The target is a SixA phosphatase family protein.

Target sequence: MAEVLHSGKARARQTAEIFSRRLGAPVRKVDGLAPNDDPRIWASRAEALAADVMLVGHLPHLSRLASLLLVGDPQREVVKFRYSGVARLERGEAGWRLAWYVTPDIAP

Starting nanobody (VHH), numbered sequentially rather than by an antibody scheme: QVQLVESGGGLVQAGGSLRLSCAASGFTVENYYMAWYRQAPGKEREWVAAINSIGGGTKYADSVKGRFTISRDNAKNTVYLQMNSLKPEDTAVYYCYVLLETSYWGQGTQVTVSA

Structure prediction before any mutation:
């Protein structure tokens, strides 16, 4: 994991800092991850990524972003985020696909 | 202040080569994700190549793989795009890009490839 990027909002930043420590990856704030931001911003950025990044954001944006990448329609839900769930999406020759989805246990 | 200044564009015959430069100021190119984009007349801006600051890596659009190489010189705080085997379809304005807290773009440099 090359970086953990977050919205800057308190819960997202705190979650991103936890993942940063556990993964040994640097963390920073970026725009475009707020709950009502246009998912096309990060869909476009994701196409250009050269390494794995983790995005820590909010609903409904994360759901819309995942849907836009996976099926081309941000309003067609294909990943149901229930908790601090983690979805891995991978870019292959035919487009994006969901590699796995997990709900991490954050109990102390 | 963040600033990106592209140079090295020009007119070249098909099969030729150009090297574009993006001189950066206000941040260190080594530490951030950077990319080249291009925009042909009447078309949307498209991603061409990217270089990651951490873990090191490069990625290319399918249309330029094997022909274009992105690199950086940390001492000069500059990112390059080496463009070989140029085709008329590569004609576009080429933009340097960095993702800091938001997207920053250069003013662009024109590349024109004649048949």
């Amino acid at each position: 994991m090359a970086e953990v990027l977050h919205s800057g909002k308190a819960r997202a930043r705190q979650t991103a800092e936890i993942f940063s420590r556990r993964l040994g990856a640097p963390v920073r704030k970026v725009d475009g991850l707020a709950p009502n931001d246009d998912p096309r911003i990060w869909a476009s950025r994701a196409e250009a990524l050269a390494a794995d990044v983790m995005l820590v954001g909010h609903l409904p944006h994360l759901s819309r972003l995942a849907s836009l990448l996976l099926v081309g329609d941000p309003q067609r839900e294909v990943v149901k985020f229930r908790y601090s769930g983690v979805a891995r999406l991978e870019r292959g020759e035919a487009g994006w696909r969901l590699a796995w989805y997990v709900t991490p246990d954050i109990a102390p | 202040q963040v600033q990106l200044v592209e140079s090295g564009g020009g007119l070249v015959q098909a099969g030729g080569s150009l090297r574009l430069s993006c001189a950066a100021s206000g941040f260190t190119v080594e530490n951030y994700y950077m990319a080249w984009y291009r925009q042909a007349p009447g078309k949307e801006r498209e991603w061409v190549a990217a270089i990651n600051s951490i873990g090191g890596g490069t990625k290319y659009a399918d249309s330029v793989k094997g022909r274009f190489t992105i690199s950086r010189d940390n001492a000069k705080n500059t990112v390059y795009l080496q463009m070989n085997s140029l085709k008329p379809e590569d004609t576009a304005v080429y933009y340097c890009y960095v993702l800091l807290e938001t997207s920053y773009w250069g003013q662009g440099t024109q590349v024109t490839v004649s048949a």

All structures and binding effects described here are computed predictions, and none has been measured.

## Mutant 1: E101→W

E101→W, in the binder's CDR3, is predicted to be strongly deleterious. In the starting design, E101 forms a backbone-to-backbone hydrogen bond with target D31, while the mutant cannot be placed on the target with confidence. Tryptophan could in principle make the same bond, so the cause may be its bulk or the loss of negative charge.

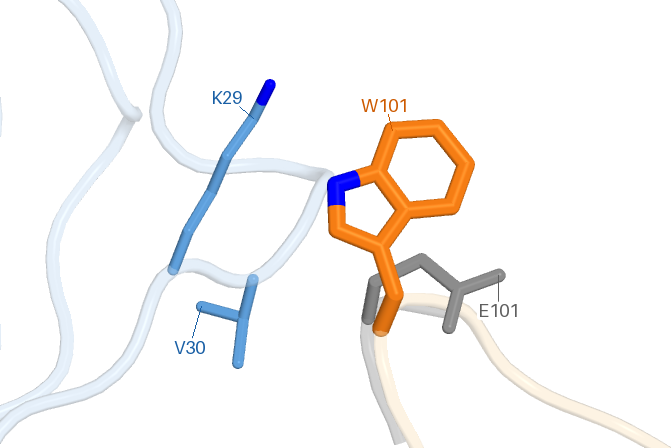
E101→W beside target K29 and V30, with the old side chain in gray, the new one in orange and target residues in blue. These views use one predicted model apiece and draw its polar contacts as dashes; the text counts only contacts that most of the models share.

## Mutant 2: K59→A and L99→Y

Combining K59→A in CDR2 with L99→Y in CDR3 makes predicted binding much weaker. Binder K59 hydrogen bonds to the backbone of target L49 and rests against A50. Binder L99 lies against the target's helix at W42 and R45, and its backbone bonds to target R28. The mutant has no reliable pose, and either shortening the lysine or enlarging the leucine could be responsible.

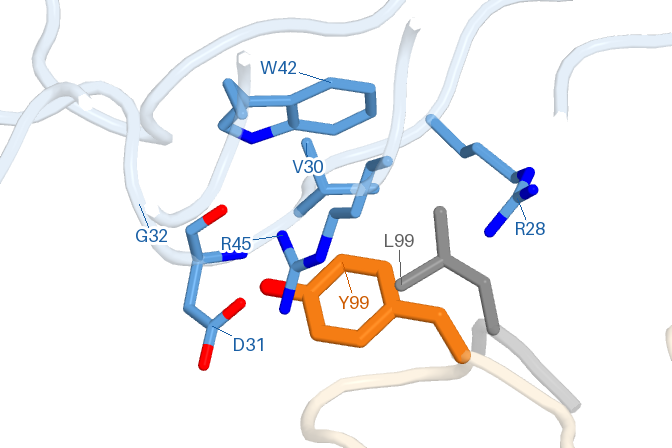
L99→Y, overlaid on the earlier design's pose, among target R28, V30, W42 and R45.

## Mutant 3: L99→M

The binder mutation L99→M is predicted to be strongly deleterious. Leucine's fit against target W42 and R45 gives way to a complex that cannot be modelled confidently. Methionine is still hydrophobic, but it is longer, unbranched and more flexible, which suggests that this site depends on shape as well as nonpolar character.

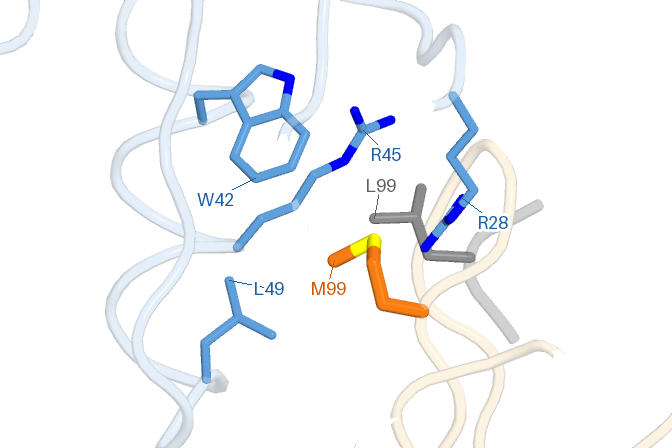
L99→M with target R28, W42, R45 and L49.

## Mutant 4: N52→I

With N52→I in CDR2, predicted binding is weaker. Binder N52 sits against A50 and A51 in a target loop, and the isoleucine's contacts are unknown because the mutant's placement is uncertain. A side chain that branches next to the backbone may be awkward to fit so close to this loop.

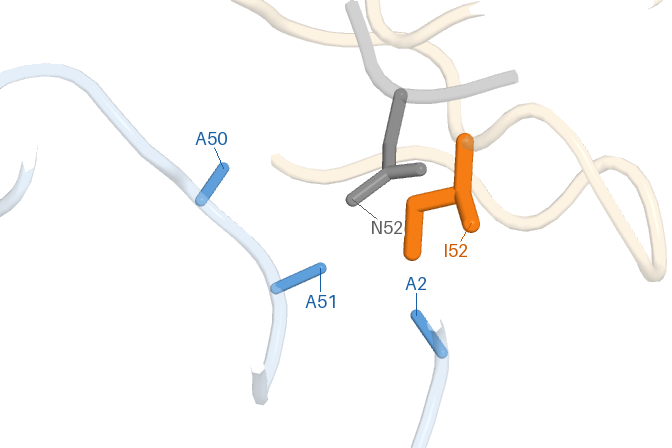
N52→I near target A2, A50 and A51.

## Mutant 5: L99→E

L99→E in CDR3 gives much weaker predicted binding, and no dependable pose emerges. A negative charge might seem suited to a position near target R28 and R45. However, L99 meets R28 through its backbone and offers W42 and R45 a nonpolar surface. Glutamate probably replaces that surface poorly and pays a cost for leaving water.

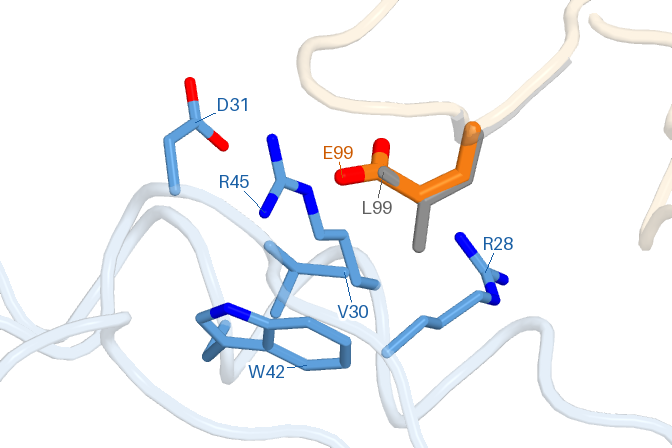
L99→E, superposed on the earlier pose, with target R28, D31, W42 and R45.

## Mutant 6: S103→G

S103→G in CDR3 is predicted to be deleterious. The binder's serine hydrogen bonds to R45 on the target's helix, whereas the glycine mutant is not docked with confidence. Removing the side chain plausibly costs that bond, and glycine may also loosen the loop.

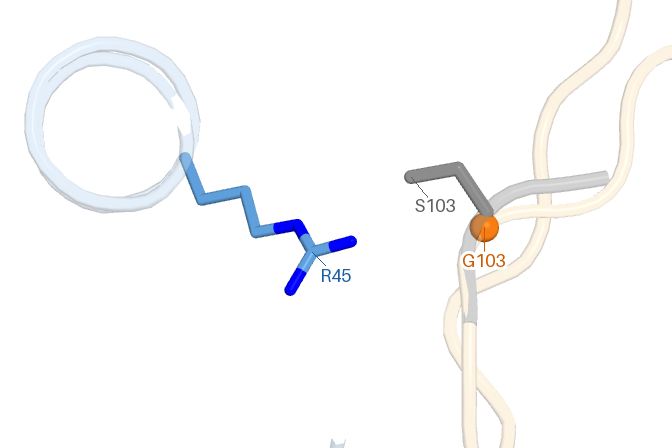
S103→G next to target R45.

## Mutant 7: G57→W and S103→E

Predicted binding is much weaker when G57→W in CDR2 accompanies S103→E in CDR3. Binder G57 only grazes target A50, and binder S103 bonds to target R45. Glutamate could in principle pair with that arginine, but there is no trustworthy structure to show it. Tryptophan may crowd the target loop, or glutamate may be too long, and the two effects cannot be separated.

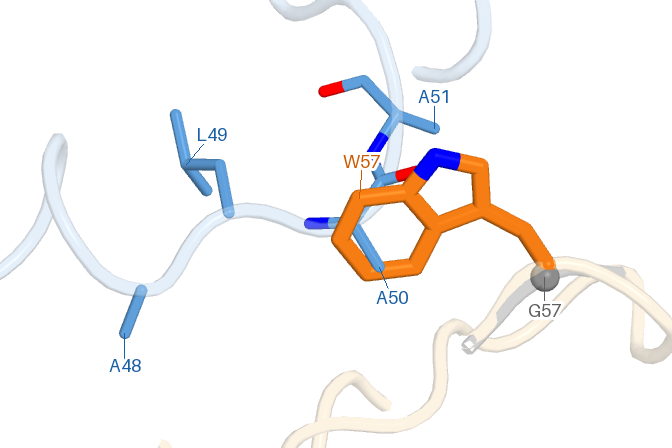
G57→W, placed on the earlier pose, beside target A48, L49, A50 and A51.

## Mutant 8: Y97→V

Y97→V, at the base of CDR3, is predicted to be neutral. The tyrosine makes only marginal contact with target R45. The mutant is modelled in a different pose, where valine makes equally marginal contact with target A50. Neither residue seems to contribute much directly, though the changed pose complicates the comparison. The mutation is not kept.

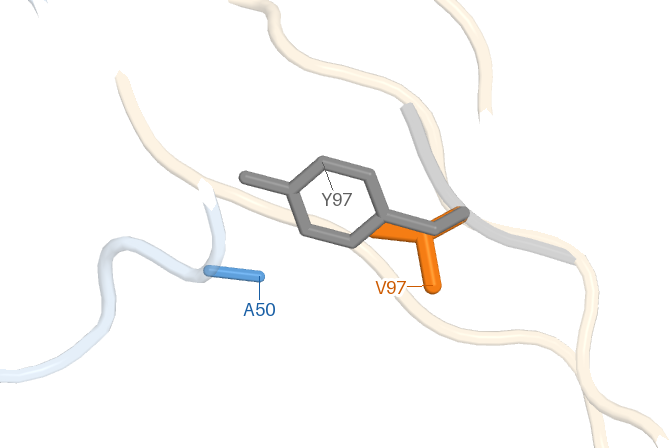
Y97→V near target A50, with the old binder overlaid on the new pose.

## Mutant 9: G57→N and L99→Y

Together, the binder mutations G57→N and L99→Y are predicted to be strongly deleterious. G57 lies at the fringe of the interface by target A50, while L99 is tucked against target W42 and R45. The new contacts cannot be assigned. Given the single mutations at 99, the bulky tyrosine is the likelier cause, but the asparagine may contribute.

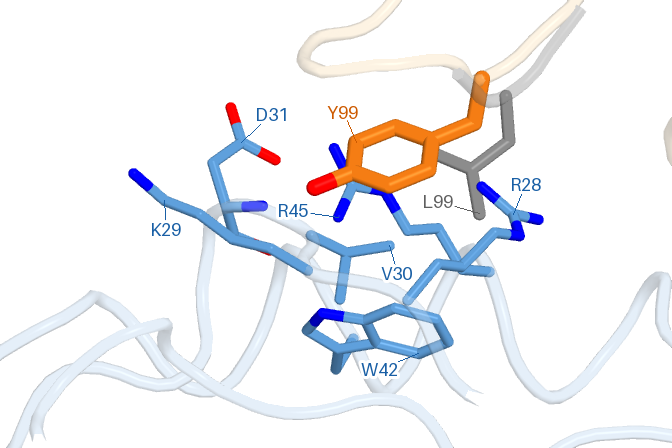
L99→Y, set onto the earlier pose, with target R28, K29, V30, W42 and R45.

## Mutant 10: E101→V

E101→V in CDR3 leaves predicted binding much weaker. The backbone bond to target D31 cannot be confirmed, since the mutant has no well-defined placement. Both a small and a large hydrophobic replacement now fare badly, so bulk alone is an unlikely explanation. Glutamate's charge or polarity probably matters.

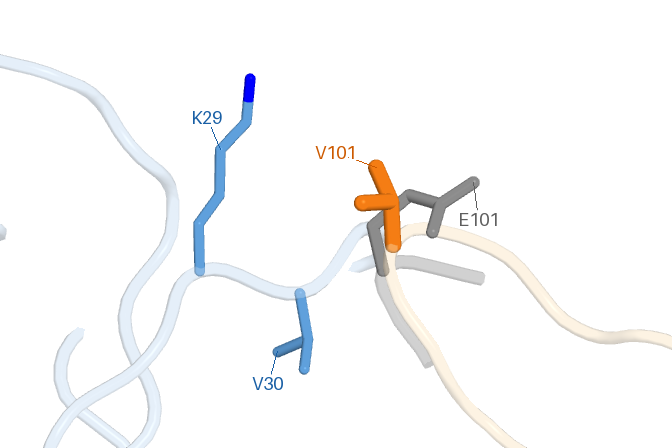
E101→V, overlaid on the earlier pose, beside target K29 and V30.

## Mutant 11: L99→D and S103→W

The CDR3 pair L99→D and S103→W is predicted to be strongly deleterious. Both original residues engage target R45, leucine by packing and serine by a hydrogen bond, and no convincing complex is modelled without them. Aspartate puts charge in place of a hydrophobic contact, and tryptophan puts a large ring in place of a small polar group. Either could explain the loss.

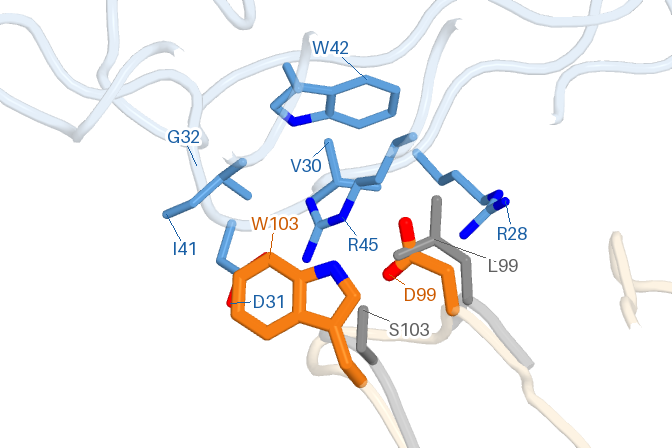
L99→D and S103→W, superposed on the earlier pose, with target R28, I41, W42 and R45.

## Mutant 12: K59→R and S103→D

With K59→R in CDR2 and S103→D in CDR3, predicted binding is much stronger. Binder R59 retains lysine's hydrogen bond to the backbone of target L49 and its contact with A50, and adds a bond to the backbone of target E47. Arginine's broad guanidinium group is well suited to bridging backbone carbonyls. It also lies against target R91, a like charge that is apparently tolerated.

At binder position 103, the hydrogen bond to target R45 becomes a salt bridge, as the short aspartate supplies a complementary charge. Both changes make chemical sense, but neither is tested alone, so the gain belongs to the pair. This mutant replaces the starting sequence as the best design so far.

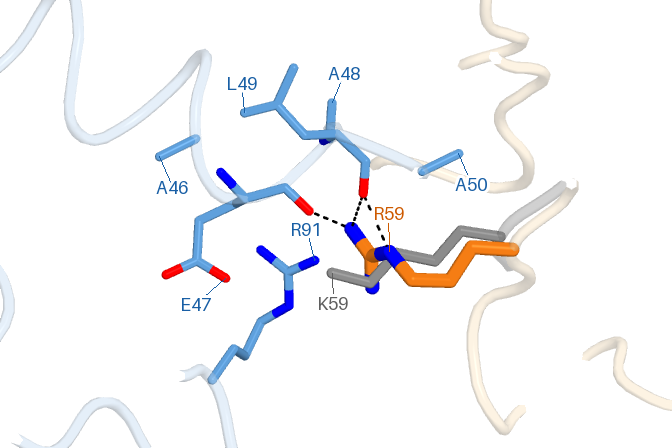
K59→R with target E47, L49, A50 and R91.

## Mutant 13: Y97→N

Added to the best design so far, Y97→N in CDR3 is predicted to be strongly deleterious, and the pose becomes uncertain. The tyrosine's faint contact with target R45 does not explain so large an effect. Since valine is neutral in the starting background, this position may need a residue with hydrophobic character to support the binder's own loop.

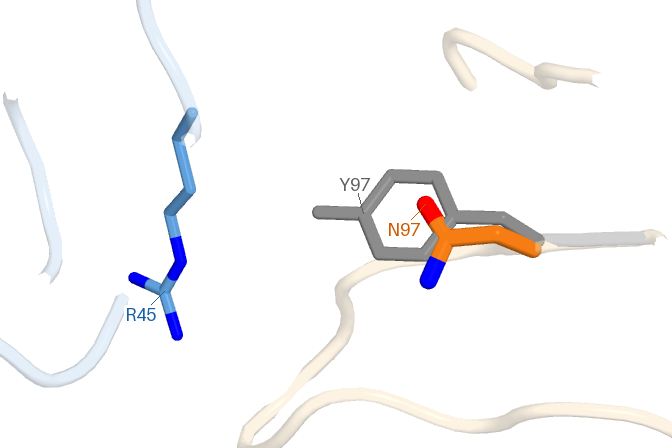
Y97→N, placed on the earlier pose, near target R45.

## Mutant 14: L100→T

L100→T in CDR3 weakens predicted binding. Threonine preserves the hydrogen bond from the binder's backbone to target R28, so the contacts do not account for the difference. Leucine may help shape the loop in a way that a smaller, polar, beta-branched residue does not. L100 stays.

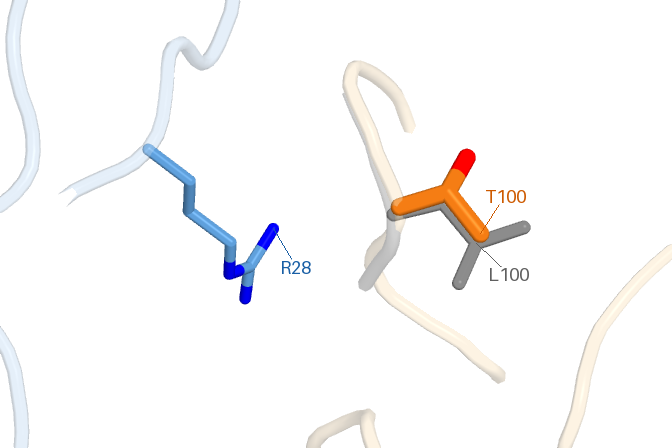
L100→T beside target R28.

## Mutant 15: Y33→E

Y33→E, in CDR1, is predicted to be beneficial. In the best design so far, the tyrosine simply leans on target L49. Glutamate keeps that contact, extends it to target A50 and hydrogen bonds to the A50 backbone. Elsewhere, binder N52 gains a bond to the same residue's backbone, and binder L99 gains contact with target V30.

A carboxylate is a good partner for an exposed backbone amide, and removing the ring may let the surfaces settle closer. E33 is carried forward with R59 and D103.

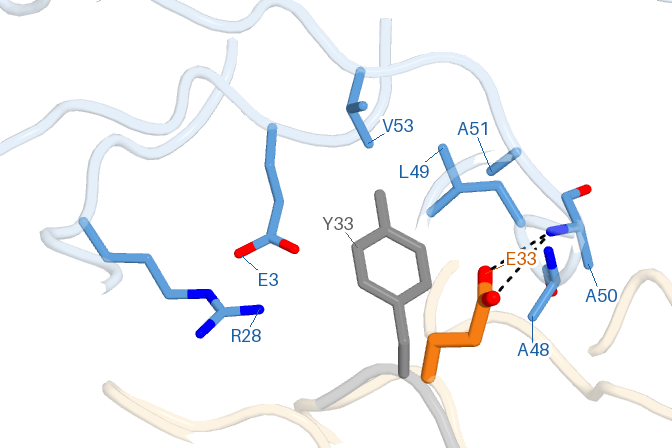
Y33→E with target R28, A48, L49, A50 and A51.

## Mutant 16: Y32→K

Predicted binding becomes much weaker with Y32→K in CDR1. The binder's tyrosine lies against target R28, and aromatic rings generally pair well with arginine's flat charged group. The mutant yields no credible pose. Lysine probably forfeits that packing while bringing a repelling positive charge toward R28.

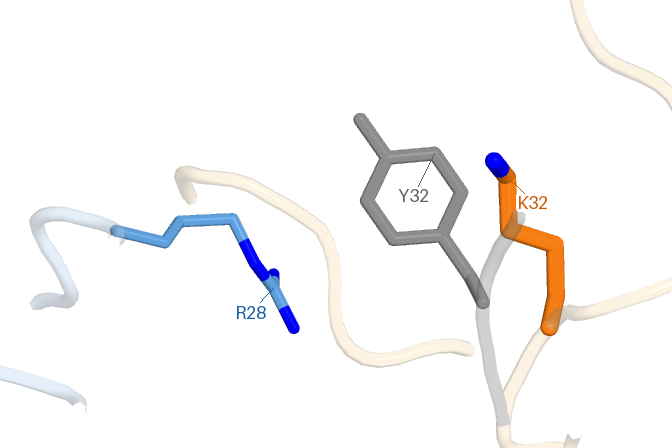
Y32→K next to target R28.

## Mutant 17: L99→F and L100→V

L99→F with L100→V, both in CDR3, is predicted to be strongly deleterious. The two leucines hold target R28 through their backbones, and L99 also fits against target V30, W42 and R45. Although both replacements are hydrophobic, the complex is no longer modelled reliably. The rigid ring may fit poorly, or valine may shift the backbone, but the pair does not reveal which.

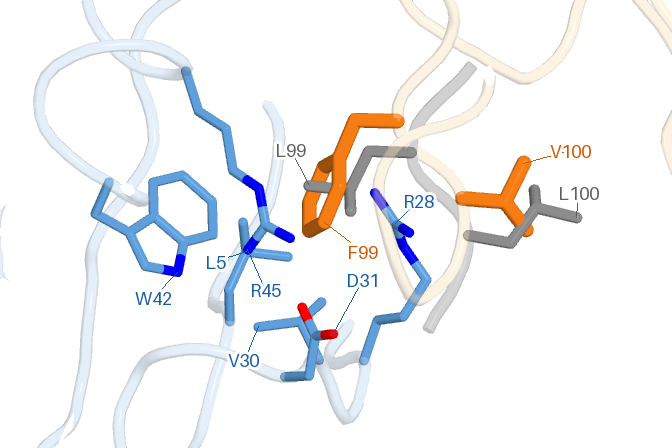
L99→F and L100→V among target R28, V30, W42 and R45.

## Mutant 18: N52→A

N52→A in CDR2 gives stronger predicted binding. The asparagine contacts target A50 and A51 and hydrogen bonds to the A50 backbone, whereas alanine only brushes these residues. The contacts alone therefore do not explain the gain.

One possibility is that a small side chain relieves crowding and avoids burying a polar amide. That would also fit the weaker prediction for isoleucine, although it comes from the starting background. A52 is kept.

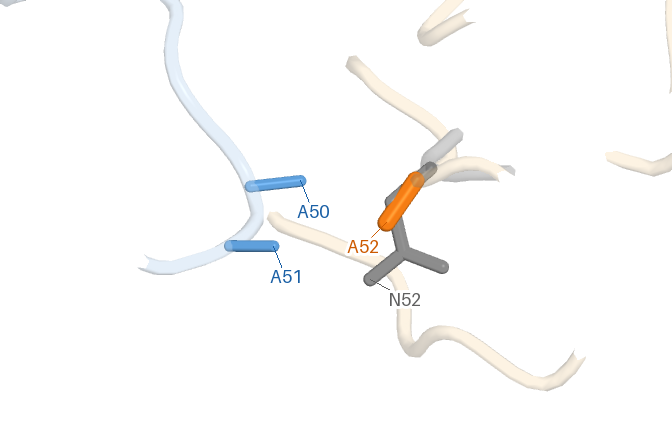
N52→A beside target A50 and A51.

## Mutant 19: L99→D and L100→D

The double CDR3 mutation L99→D and L100→D is predicted to be strongly deleterious. The leucines' backbone bonds to target R28, and the packing of L99 against target V30, W42 and R45, give way to an unresolved pose. The nearby arginines apparently cannot compensate for exchanging hydrophobic side chains for adjacent charges. Neither mutation is kept.

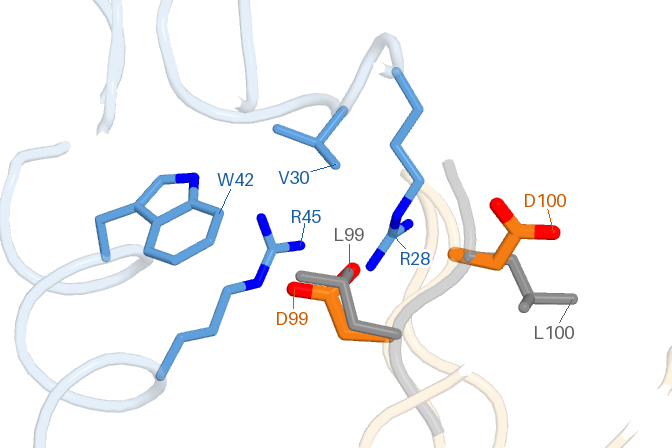
L99→D and L100→D, overlaid on the earlier pose, with target R28, V30, W42 and R45.

## The final design

The best design overall is mutant 18, which carries Y33→E, N52→A, K59→R and S103→D. Its predicted binding is much stronger than that of the starting design, and its interface is modelled with confidence.

Final sequence: QVQLVESGGGLVQAGGSLRLSCAASGFTVENYEMAWYRQAPGKEREWVAAIASIGGGTRYADSVKGRFTISRDNAKNTVYLQMNSLKPEDTAVYYCYVLLETDYWGQGTQVTVSA

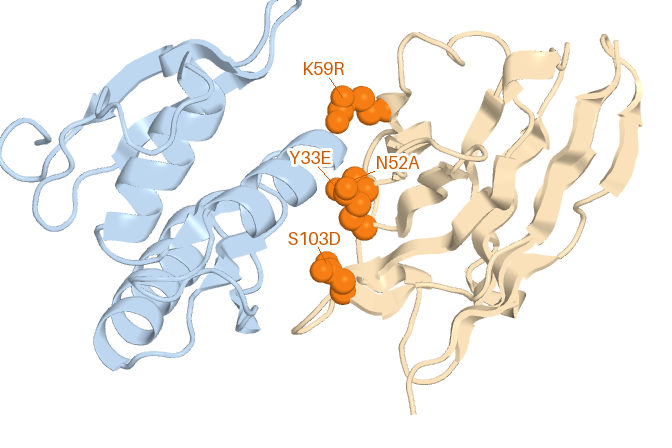
The whole final complex, with the target in pale blue, the binder in pale orange and side chains that differ from the start as orange spheres.

## What this target wants from a binder

The predictions favor a CDR3 that spans the target's R28–D31 stretch and the helix bearing W42 and R45. Binder L99 supplies the hydrophobic packing, and even methionine is a poor substitute. Leucine is also preferred at 100. In the final model, binder E101 bonds to the backbone of target D31, lies against K29 and V30, and forms a salt bridge with K29, which may explain the preference for glutamate. Binder T102 hydrogen bonds to target D31, and the short acidic D103 pairs with target R45.

Along the target's E47–A51 segment, the predictions favor side chains that bond to exposed backbone, namely binder E33 and R59, with a small residue at 52. R59 and D103 are supported only as a pair. The binder's aromatic Y32 and framework W47 rest against target R28 and A48, respectively.

The predictions argue against replacing either CDR3 leucine, and against a hydrophobic residue at binder position 101, lysine at 32, isoleucine at 52, asparagine at 97 or glycine at 103. Added charge appears to help where it meets a specific partner and leaves the hydrophobic packing intact.